# A nanobody against a gamma carbonic anhydrase family protein

The starting design is a nanobody that lies along a helical stretch of its target, a gamma carbonic anhydrase family protein from Chloroflexota.

Target: MPRIADSTLVSETAYVIGDVEIGENSSVWHGAVIRGDLGEGQIGAGMRIGSGTHIEDNAVVHSATAIGNNVVIGHGAVVEAFKVGDNVLIGNNATLMATSEVGNFCVVAAGAVVLPGMRIPDRSFVVGAPAQIKGEVSAEHIEHMRLTRSLMAALAEEYKKDRSPVQRPE

Starting nanobody: QVQLQESGGGLVQPGGSLRLSCAASGSTFSTGPMGWYRQAPGKQRELVAAISSSGVTAYADSVKGRFTISRDNAKNTVYLQMNSLKPEDTAVYYCTALDEETVDSYWGQGTQVTVSS

Modelled complex:
């Protein structure tokens, strides 16, 4: 039975099942699938998703055991990594394959494919299929990830209070 | 290439108002999130306000109720209306824009805002 903090938005069309914990002020968006049902034999390795983490539309989180705080998992991304650290941006349609690990303050570009067993150090900027480390994440990238999370958090609060479509005319 | 140009900074007395503008130019700029950061002397740069392409806004707690961010997508311009200014708002204000596809970020050179008697 999932344990999800009261402050976290879970879309009515998201599917969250199994041994899953989700921290405070996170969001799980439309059509996202989070399955904690393949790690039951790994005591202490249940699916853990941190606080301030946003899982966008149609993303799939499966086989992952830990996703940190302040992570954005982009639209349609597939996350099967053992670990994703804190303050990470995973781009739209990126794939983190089983047994991979991503450190803190990383950016995985849209469409990148992180292969099994690949270990991405902290502050890595990663692109391509198969993924390659192209450089370090700059302080400016980190601030933009914060900006993005601030907007996601604001949108989640509007959704919870209003239950209105997210693209209302102003 | 995308270039951001801030304007509207200056010296103002406590309680006054300023309106910052930031125009984006460039042939490849898409309509991604935009925002304002500020950096006071000796302090880290901090997010002040952000706005998505669809108009969703977010604000730092220290400016809620006093500052309003808005954008005009046709002009690729973001605005920050700053009311009830306090000495603590004194900083260089930077406009920023994010390209969501490449995760590239663009920053202006900054505009000084000084709030003092």
């Amino acid at each position: 039975m999932p344990r999800i903090a009261d402050s976290t938005l879970v879309s009515e069309t998201a599917y969250v099942i199994g041994d899953v914990e989700i921290g405070e002020n996170s969001s799980v968006w439309h059509g996202a699938v989070i399955r904690g049902d393949l790690g039951e034999g790994q005591i202490g390795a249940g699916m853990r998703i941190g606080s301030g983490t946003h899982i966008e539309d149609n993303a799939v989180v499966h086989s992952a055991t830990a996703i940190g705080n302040n992570v954005v998992i982009g639209h349609g991304a597939v996350v099967e990594a053992f670990k994703v650290g804190d303050n990470v941006l995973i781009g739209n349609n990126a794939t983190l394959m089983a047994t991979s690990e991503v450190g803190n303050f990383c950016v995985v570009a849209a469409g990148a494919v992180v292969l099994p067993g690949m270990r991405i150090p902290d502050r890595s900027f990663v692109v391509g299929a198969p993924a390659q480390i192209k450089g370090e994440v700059s302080a400016e990238h980190i601030e933009h990830m914060r900006l993005t999370r601030s907007l996601m958090a604001a949108l989640a609060e509007e959704y919870k209070k209003d239950r209105s479509p997210v693209q209302r005319p102003e | 290439q995308v270039q951001l140009q801030e304007s509207g900074g200056g010296l103002v007395q406590p309680g006054g108002s300023l309106r910052l503008s930031c125009a984006a130019s460039g042939s490849t700029f898409s309509t991604g999130p935009m925002g304002w950061y500020r950096q006071a002397p000796g302090k880290q740069r901090e997010l002040v306000a952000a706005i998505s392409s669809s108009g969703v806004t977010a604000y730092a707690d220290s400016v809620k109720g006093r500052f309003t961010i808005s954008r005009d997508n046709a002009k690729n311009t973001v605005y920050l209306q700053m009311n009830s200014l306090k000495p603590e708002d004194t900083a260089v204000y930077y406009c920023t824009a994010l390209d969501e596809e490449t995760v590239d970020s663009y920053w202006g050179q900054g505009t000084q805002v000084t709030v003092s008697s």

Residues are numbered sequentially along each chain, without an antibody numbering scheme. The structures, and every gain, loss or unchanged result described here, are computational estimates rather than measurements.

The nanobody's framework takes part in the interface: Trp107 rests on target Glu140 and Glu143, Tyr37 hydrogen-bonds to the Glu143 backbone, and both Tyr37 and Leu47 touch Leu147. Pro33 of CDR1 and Ala50 of CDR2 cover target Leu147 and Leu151. Further along CDR2, Ala58 meets Ser150, and Val56 meets Ala154 and Leu155. In CDR3, Leu98 lies against target His144, while Val103 reaches the strand residues Leu89 and Val107.

## 1. Asparagine in place of Thr102

This CDR3 mutation increases the nanobody's predicted affinity for the target. Thr102 only grazes target Phe125, and asparagine has no persistent partner, so the contacts do not explain the gain. The mutant becomes the best design so far.

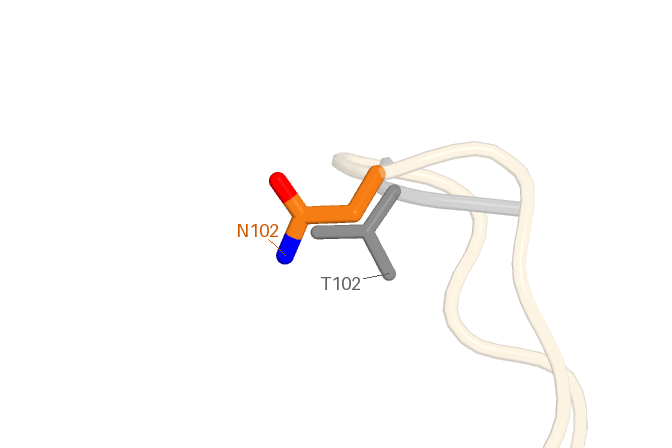
Asparagine in place of Thr102, with the old side chain gray and the new one orange; target residues, blue in these close-ups, are too distant to appear here. Each close-up shows one of several predicted models, with close polar atoms joined by dashes; the text counts only contacts that most of the models share.

## 2. Isoleucine in place of Pro33

With isoleucine at this CDR1 position, the modelled complex seems more loosely bound than the best design so far. Proline touches target Leu151, and isoleucine adds Met152 and Leu155, but the whole nanobody shifts. Binder Ala58 picks up Ala154, Leu155 and Glu158, while Tyr37 loses Glu143 and Leu47 loses Leu147. The bulkier side chain apparently fits only at the framework's expense, and proline stays.

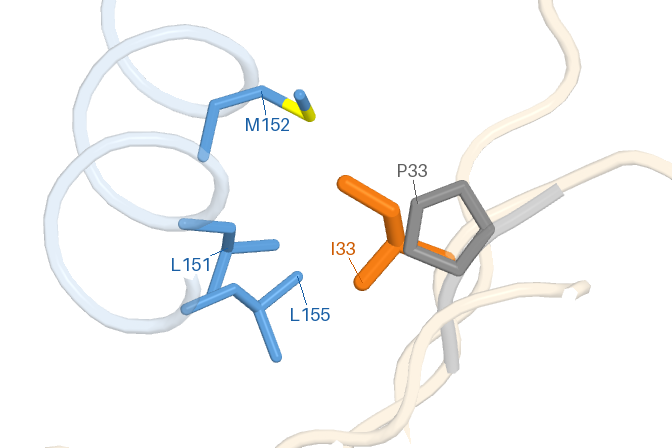
Isoleucine in place of Pro33 beside target Leu151, Met152 and Leu155, with the old binder laid onto the new pose.

## 3. Tyrosine in place of Pro33

Once tyrosine is introduced here, the predicted interaction weakens sharply. Where proline sits against target Leu151, this mutant cannot be placed with any confidence. Together with the isoleucine result, that suggests little spare room over the helix. The mutation is dropped.

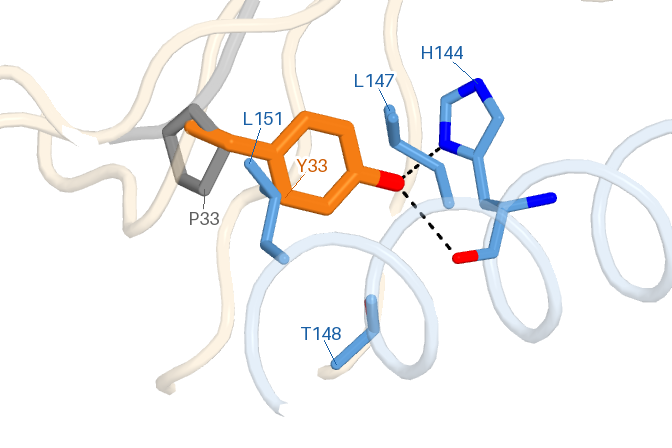
Tyrosine in place of Pro33, with target His144, Leu147, Thr148 and Leu151.

## 4. Isoleucine in place of Ala58

This change in CDR2 raises the computed affinity. Alanine reaches only target Ser150, whereas isoleucine also covers Leu151, a natural partner for an aliphatic side chain. Nearby, binder Ala50 gives up Leu151, Tyr37 loses its backbone bond to Glu143, and Trp107 leaves Glu143. In exchange, Arg45 forms a salt bridge and Trp107 a hydrogen bond with target Glu140. Both the added packing and this resettling may contribute. Ile58 joins Asn102 in the best design so far.

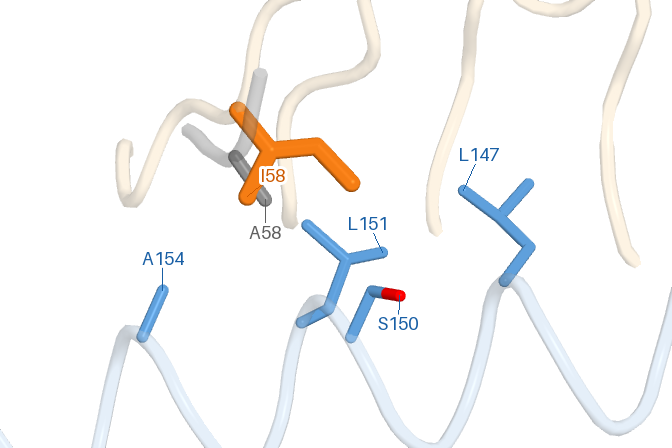
Isoleucine in place of Ala58, with target Leu147, Ser150, Leu151 and Ala154.

## 5. Threonine in place of Val56

With threonine at this CDR2 position, the complex seems about as tightly bound in the prediction. Threonine has nearly the shape of valine and keeps the same contacts with target Ala154 and Leu155, so shape may matter more here than a purely nonpolar surface. With nothing gained, valine stays.

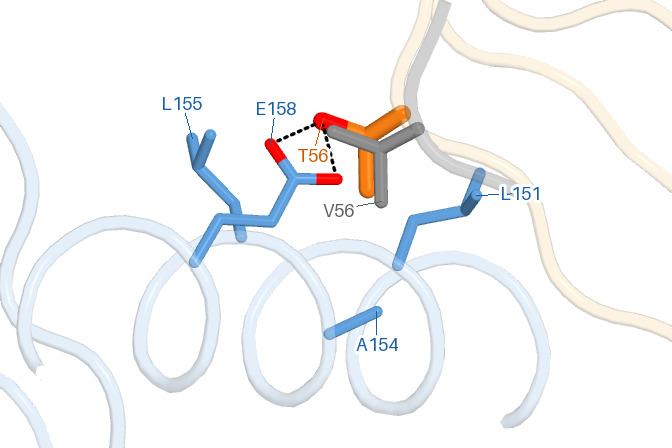
Threonine in place of Val56, with target Leu151, Ala154, Leu155 and Glu158.

## 6. Methionine in place of Val56

Once methionine takes this position, the modelled interaction weakens. It retains valine's contacts with target Ala154 and Leu155 and extends to Glu158, but the distant bonds from binder Arg45 and Trp107 to Glu140 disappear. A long, flexible side chain may seat the nanobody less well than a short, branched one. The mutant is set aside.

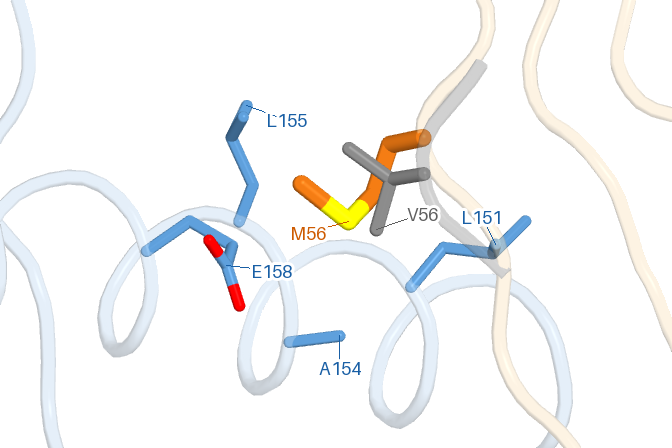
Methionine in place of Val56, with target Leu151, Ala154, Leu155 and Glu158.

## 7. Arginine in place of Glu100

Within CDR3, this charge reversal increases the predicted affinity. The glutamate has no lasting contact, while arginine forms a salt bridge with Glu56 in a target loop. Replacing a like charge with a long, oppositely charged side chain is the likely benefit. Binder Ser105 also comes to rest on target Glu140, although Arg45 loses its salt bridge there. The best design so far now carries Ile58, Arg100 and Asn102.

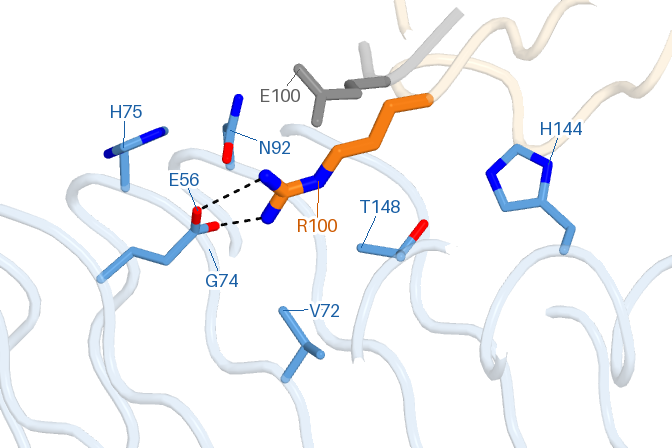
Arginine in place of Glu100, with target Glu56, His75, Asn92 and His144 among the surrounding residues.

## 8. Alanine in place of Val103

With alanine at this CDR3 position, the computed complex seems more loosely bound. In the best design so far, valine lies between target Val107 and His144. Alanine keeps Val107 and gains a backbone hydrogen bond to His141, and binder Glu101 now touches Ala110. However, the packing on His144 goes, as do the hydrogen bonds to it from binder Asp104 and Ser105, and Ser105 leaves Glu140. Valine probably helps hold the loop against the histidine, and it is retained.

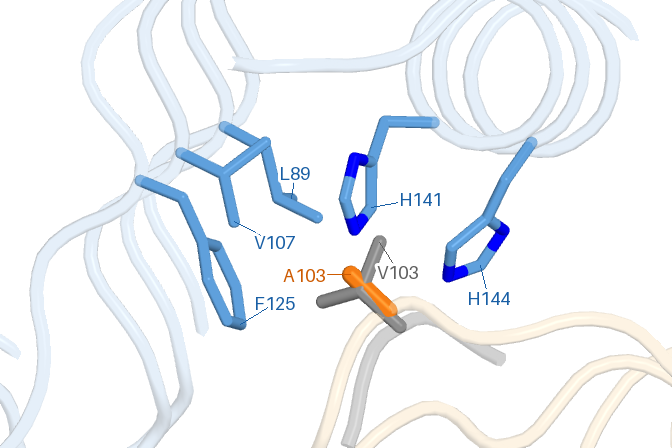
Alanine in place of Val103, with target Leu89, Val107, Phe125, His141 and His144.

## 9. Valine in place of Ser105

Once valine replaces this CDR3 serine, the interaction is predicted to weaken. Serine touches target Glu140 and hydrogen-bonds to His144. Valine touches both but has no hydroxyl to offer, and the bond from the binder's Asp104 backbone to His144 is also lost. Its modest extra packing apparently falls short of compensating, so serine stays.

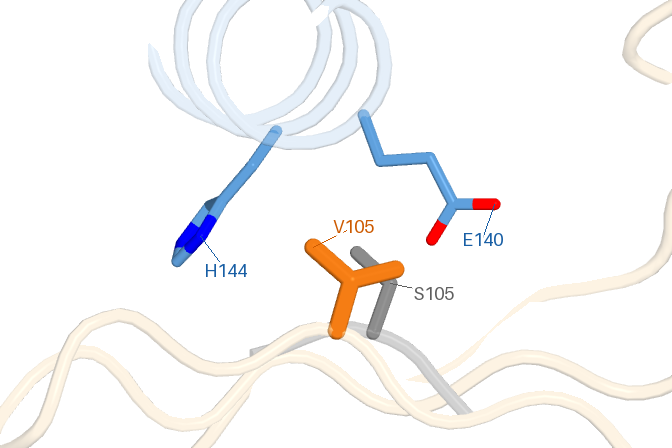
Valine in place of Ser105, with target Glu140 and His144.

## 10. Threonine in place of Val56, with Arg100 present

In this background, the threonine mutation leaves the predicted affinity essentially unaltered. It preserves valine's packing on target Ala154 and Leu155 and now also touches and hydrogen-bonds to Glu158. That bond may merely replace ones the two groups would make with water. Valine remains.

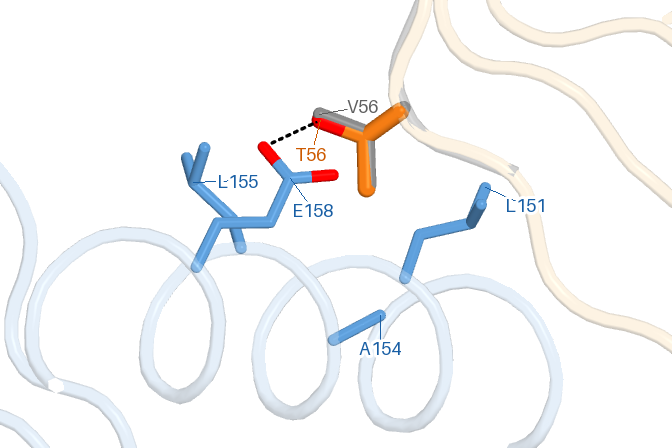
Threonine in place of Val56 in the Arg100 background, with target Leu151, Ala154, Leu155 and Glu158.

## 11. Lysine in place of Ala50

With lysine at this CDR2 position, the modelled complex seems far more loosely bound. Alanine sits against target Leu147, and the mutant has no reliable binding orientation. A long, charged side chain is presumably hard to accommodate on this close, hydrophobic surface, though size and charge cannot be separated here. Alanine is kept.

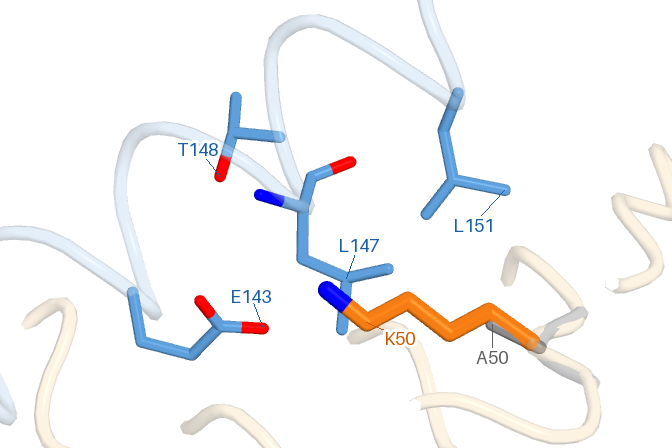
Lysine in place of Ala50, laid onto the earlier design's pose, with target Glu143, Leu147, Thr148 and Leu151.

## 12. Arginine in place of Ser105

Once arginine is introduced here, the computed interaction weakens. The new contacts look attractive: a salt bridge to target Glu140, packing on Glu143 and a hydrogen bond to its backbone, and binder Val103 touching Leu89. Serine's bond to His144 is lost, but the contacts alone do not account well for the decline. The mutation is not carried forward.

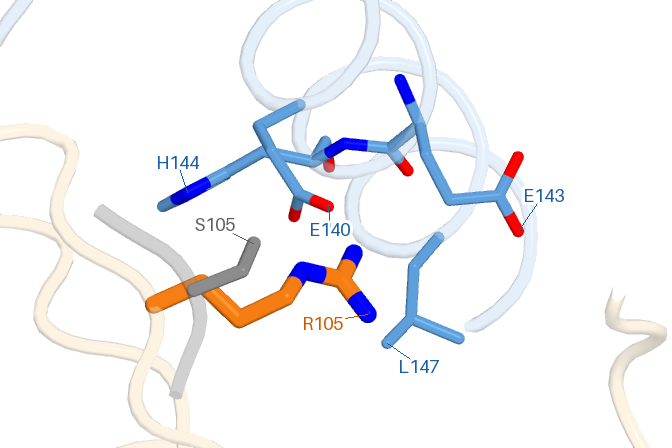
Arginine in place of Ser105, with target Glu140, Glu143, His144 and Leu147.

## 13. Tyrosine in place of Val103

This mutation decreases the nanobody's expected affinity. Tyrosine spreads across target Leu89, Gly91, Val107 and Ala109, and its backbone hydrogen-bonds to His141. Like alanine, though, it gives up valine's contact with His144 and the neighbouring Asp104 backbone bond. A smaller and a larger residue thus share the same losses, which suggests that valine's size suits the loop's position. Valine stays.

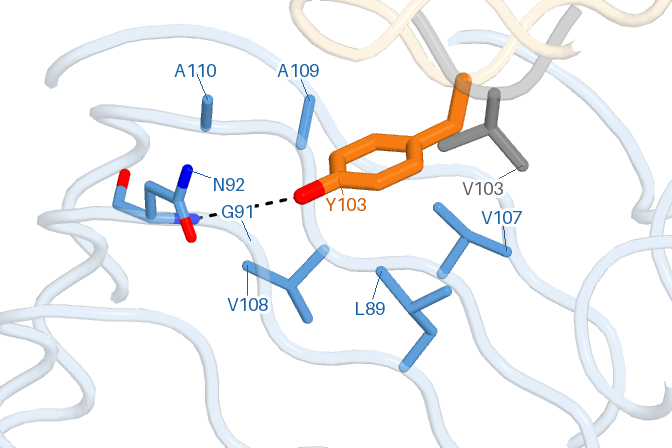
Tyrosine in place of Val103, with target Leu89, Gly91, Val107 and Ala109 among the residues shown.

## 14. Asparagine in place of Asp99

With this CDR3 mutation, the complex seems more loosely bound in the prediction. Either side chain only brushes target His144, and the differences lie elsewhere. Binder Glu101 gains a backbone-to-backbone hydrogen bond with Ala110, while Asp104 and Ser105 both lose their bonds to His144. The aspartate may help shape the loop, and it is retained.

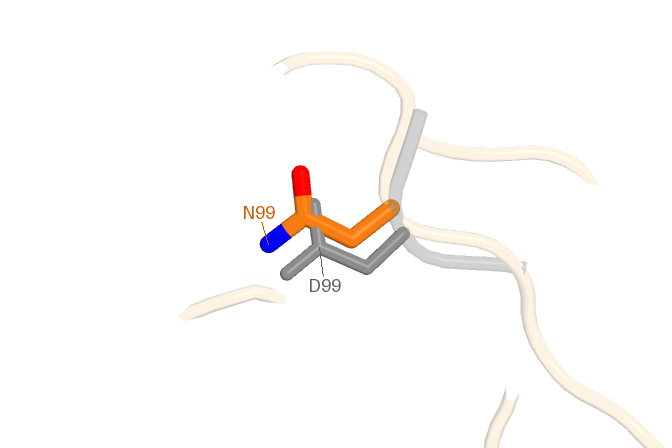
Asparagine in place of Asp99, with no target residue near enough to be drawn.

## 15. Proline in place of Ser105

Once proline occupies this position, the predicted interaction weakens greatly. It touches target Glu140 and His144 but lacks serine's hydrogen bond. Binder Thr96 and Trp107 come into contact with His144, while Val103 and Asp104 lose it and Leu98 loses Leu147. Proline's constrained backbone probably distorts the base of CDR3, which would explain the wider disruption. The mutant is discarded.

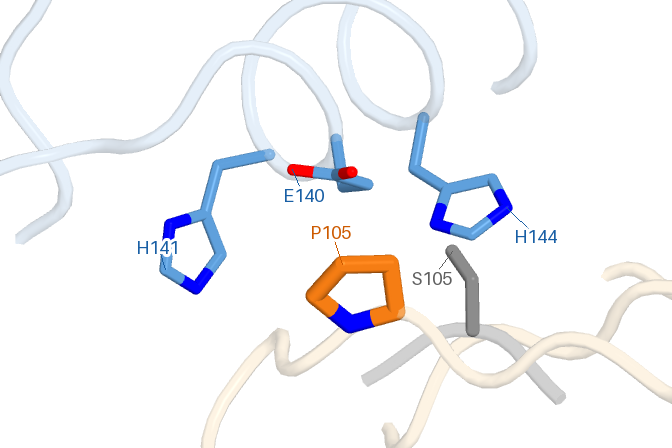
Proline in place of Ser105, with target Glu140, His141 and His144.

## 16. Tyrosine in place of Leu98

Within CDR3, this change lowers the modelled affinity. Leucine spans target His144 and Leu147, whereas tyrosine keeps only the histidine, and binder Asp104 and Ser105 lose their hydrogen bonds to it. The broad ring seems to fit between these helical side chains less well than leucine, which stays.

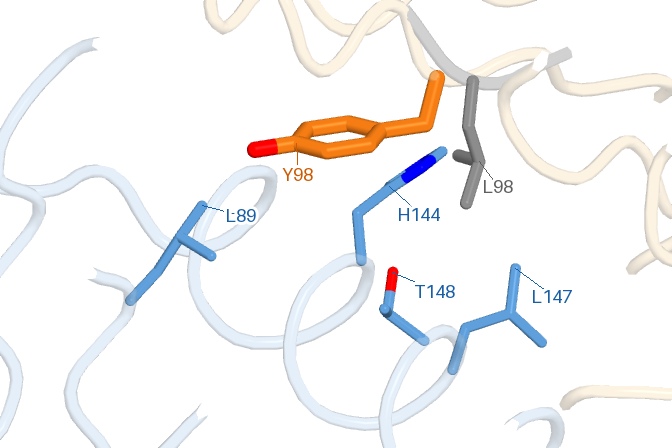
Tyrosine in place of Leu98, with target Leu89, His144, Leu147 and Thr148.

## 17. Isoleucine in place of Ser105

With isoleucine here, the computed complex seems about as tightly bound as the best design so far. It packs against target Glu140, Glu143 and His144, at the cost of the serine and Asp104 bonds to His144 and the Trp107 bond to Glu140. Reaching further than valine, it may bury enough surface to offset those losses, so the hydrogen bonds to His144 appear replaceable. With no net gain, serine is kept.

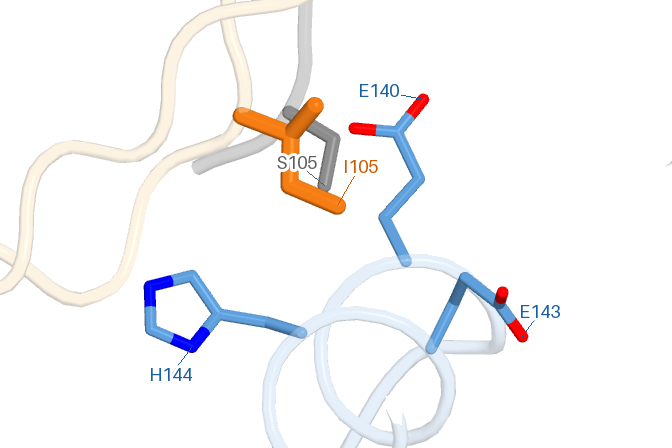
Isoleucine in place of Ser105, with target Glu140, Glu143 and His144.

## What this target wants

The best design overall is the mutant from the seventh trial, with isoleucine in place of Ala58, arginine in place of Glu100 and asparagine in place of Thr102. It is predicted to bind far better than the starting nanobody, with a confidently modelled interface.

Final nanobody: QVQLQESGGGLVQPGGSLRLSCAASGSTFSTGPMGWYRQAPGKQRELVAAISSSGVTIYADSVKGRFTISRDNAKNTVYLQMNSLKPEDTAVYYCTALDRENVDSYWGQGTQVTVSS

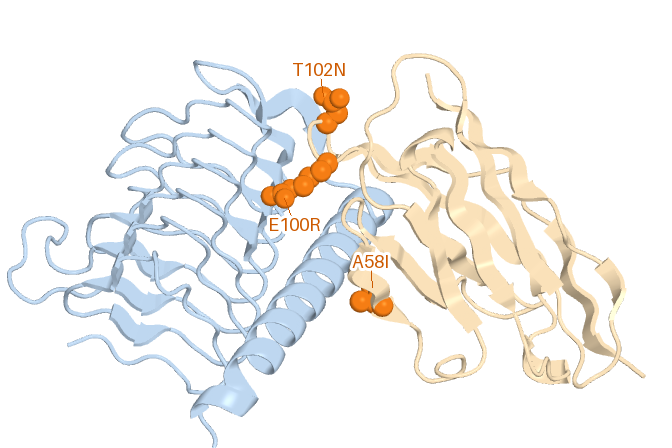
The whole final complex, with the target pale blue, the nanobody pale orange and the side chains that differ from the start as orange spheres.

The predictions favor closely fitted nonpolar side chains along the target's helical surface. Binder Pro33 and Ala50 stay compact over Leu151 and Leu147, Leu47 adds to the cover of Leu147, and the larger Ile58 reaches Ser150 and Leu151. Binder position 56 suits a short, branched residue, valine or threonine, against Ala154 and Leu155. In the framework, Tyr37 and Trp107 hydrogen-bond to target Glu143 and Glu140.

In CDR3, they favor arginine at 100 to pair with target Glu56, and a loop that closes around His144 through Leu98, Val103, the Asp104 backbone and Ser105, with isoleucine an even trade at 105. Asp99 and Asn102 are preferred despite having little or no direct contact.

The changes to avoid, on these predictions, are above all tyrosine at binder position 33, lysine at 50 and proline at 105. Isoleucine at 33, methionine at 56, tyrosine at 98, asparagine at 99, alanine or tyrosine at 103, and valine or arginine at 105 also fare worse. Several of these make new contacts while giving up existing ones, so an added contact is best judged by what happens across the whole interface.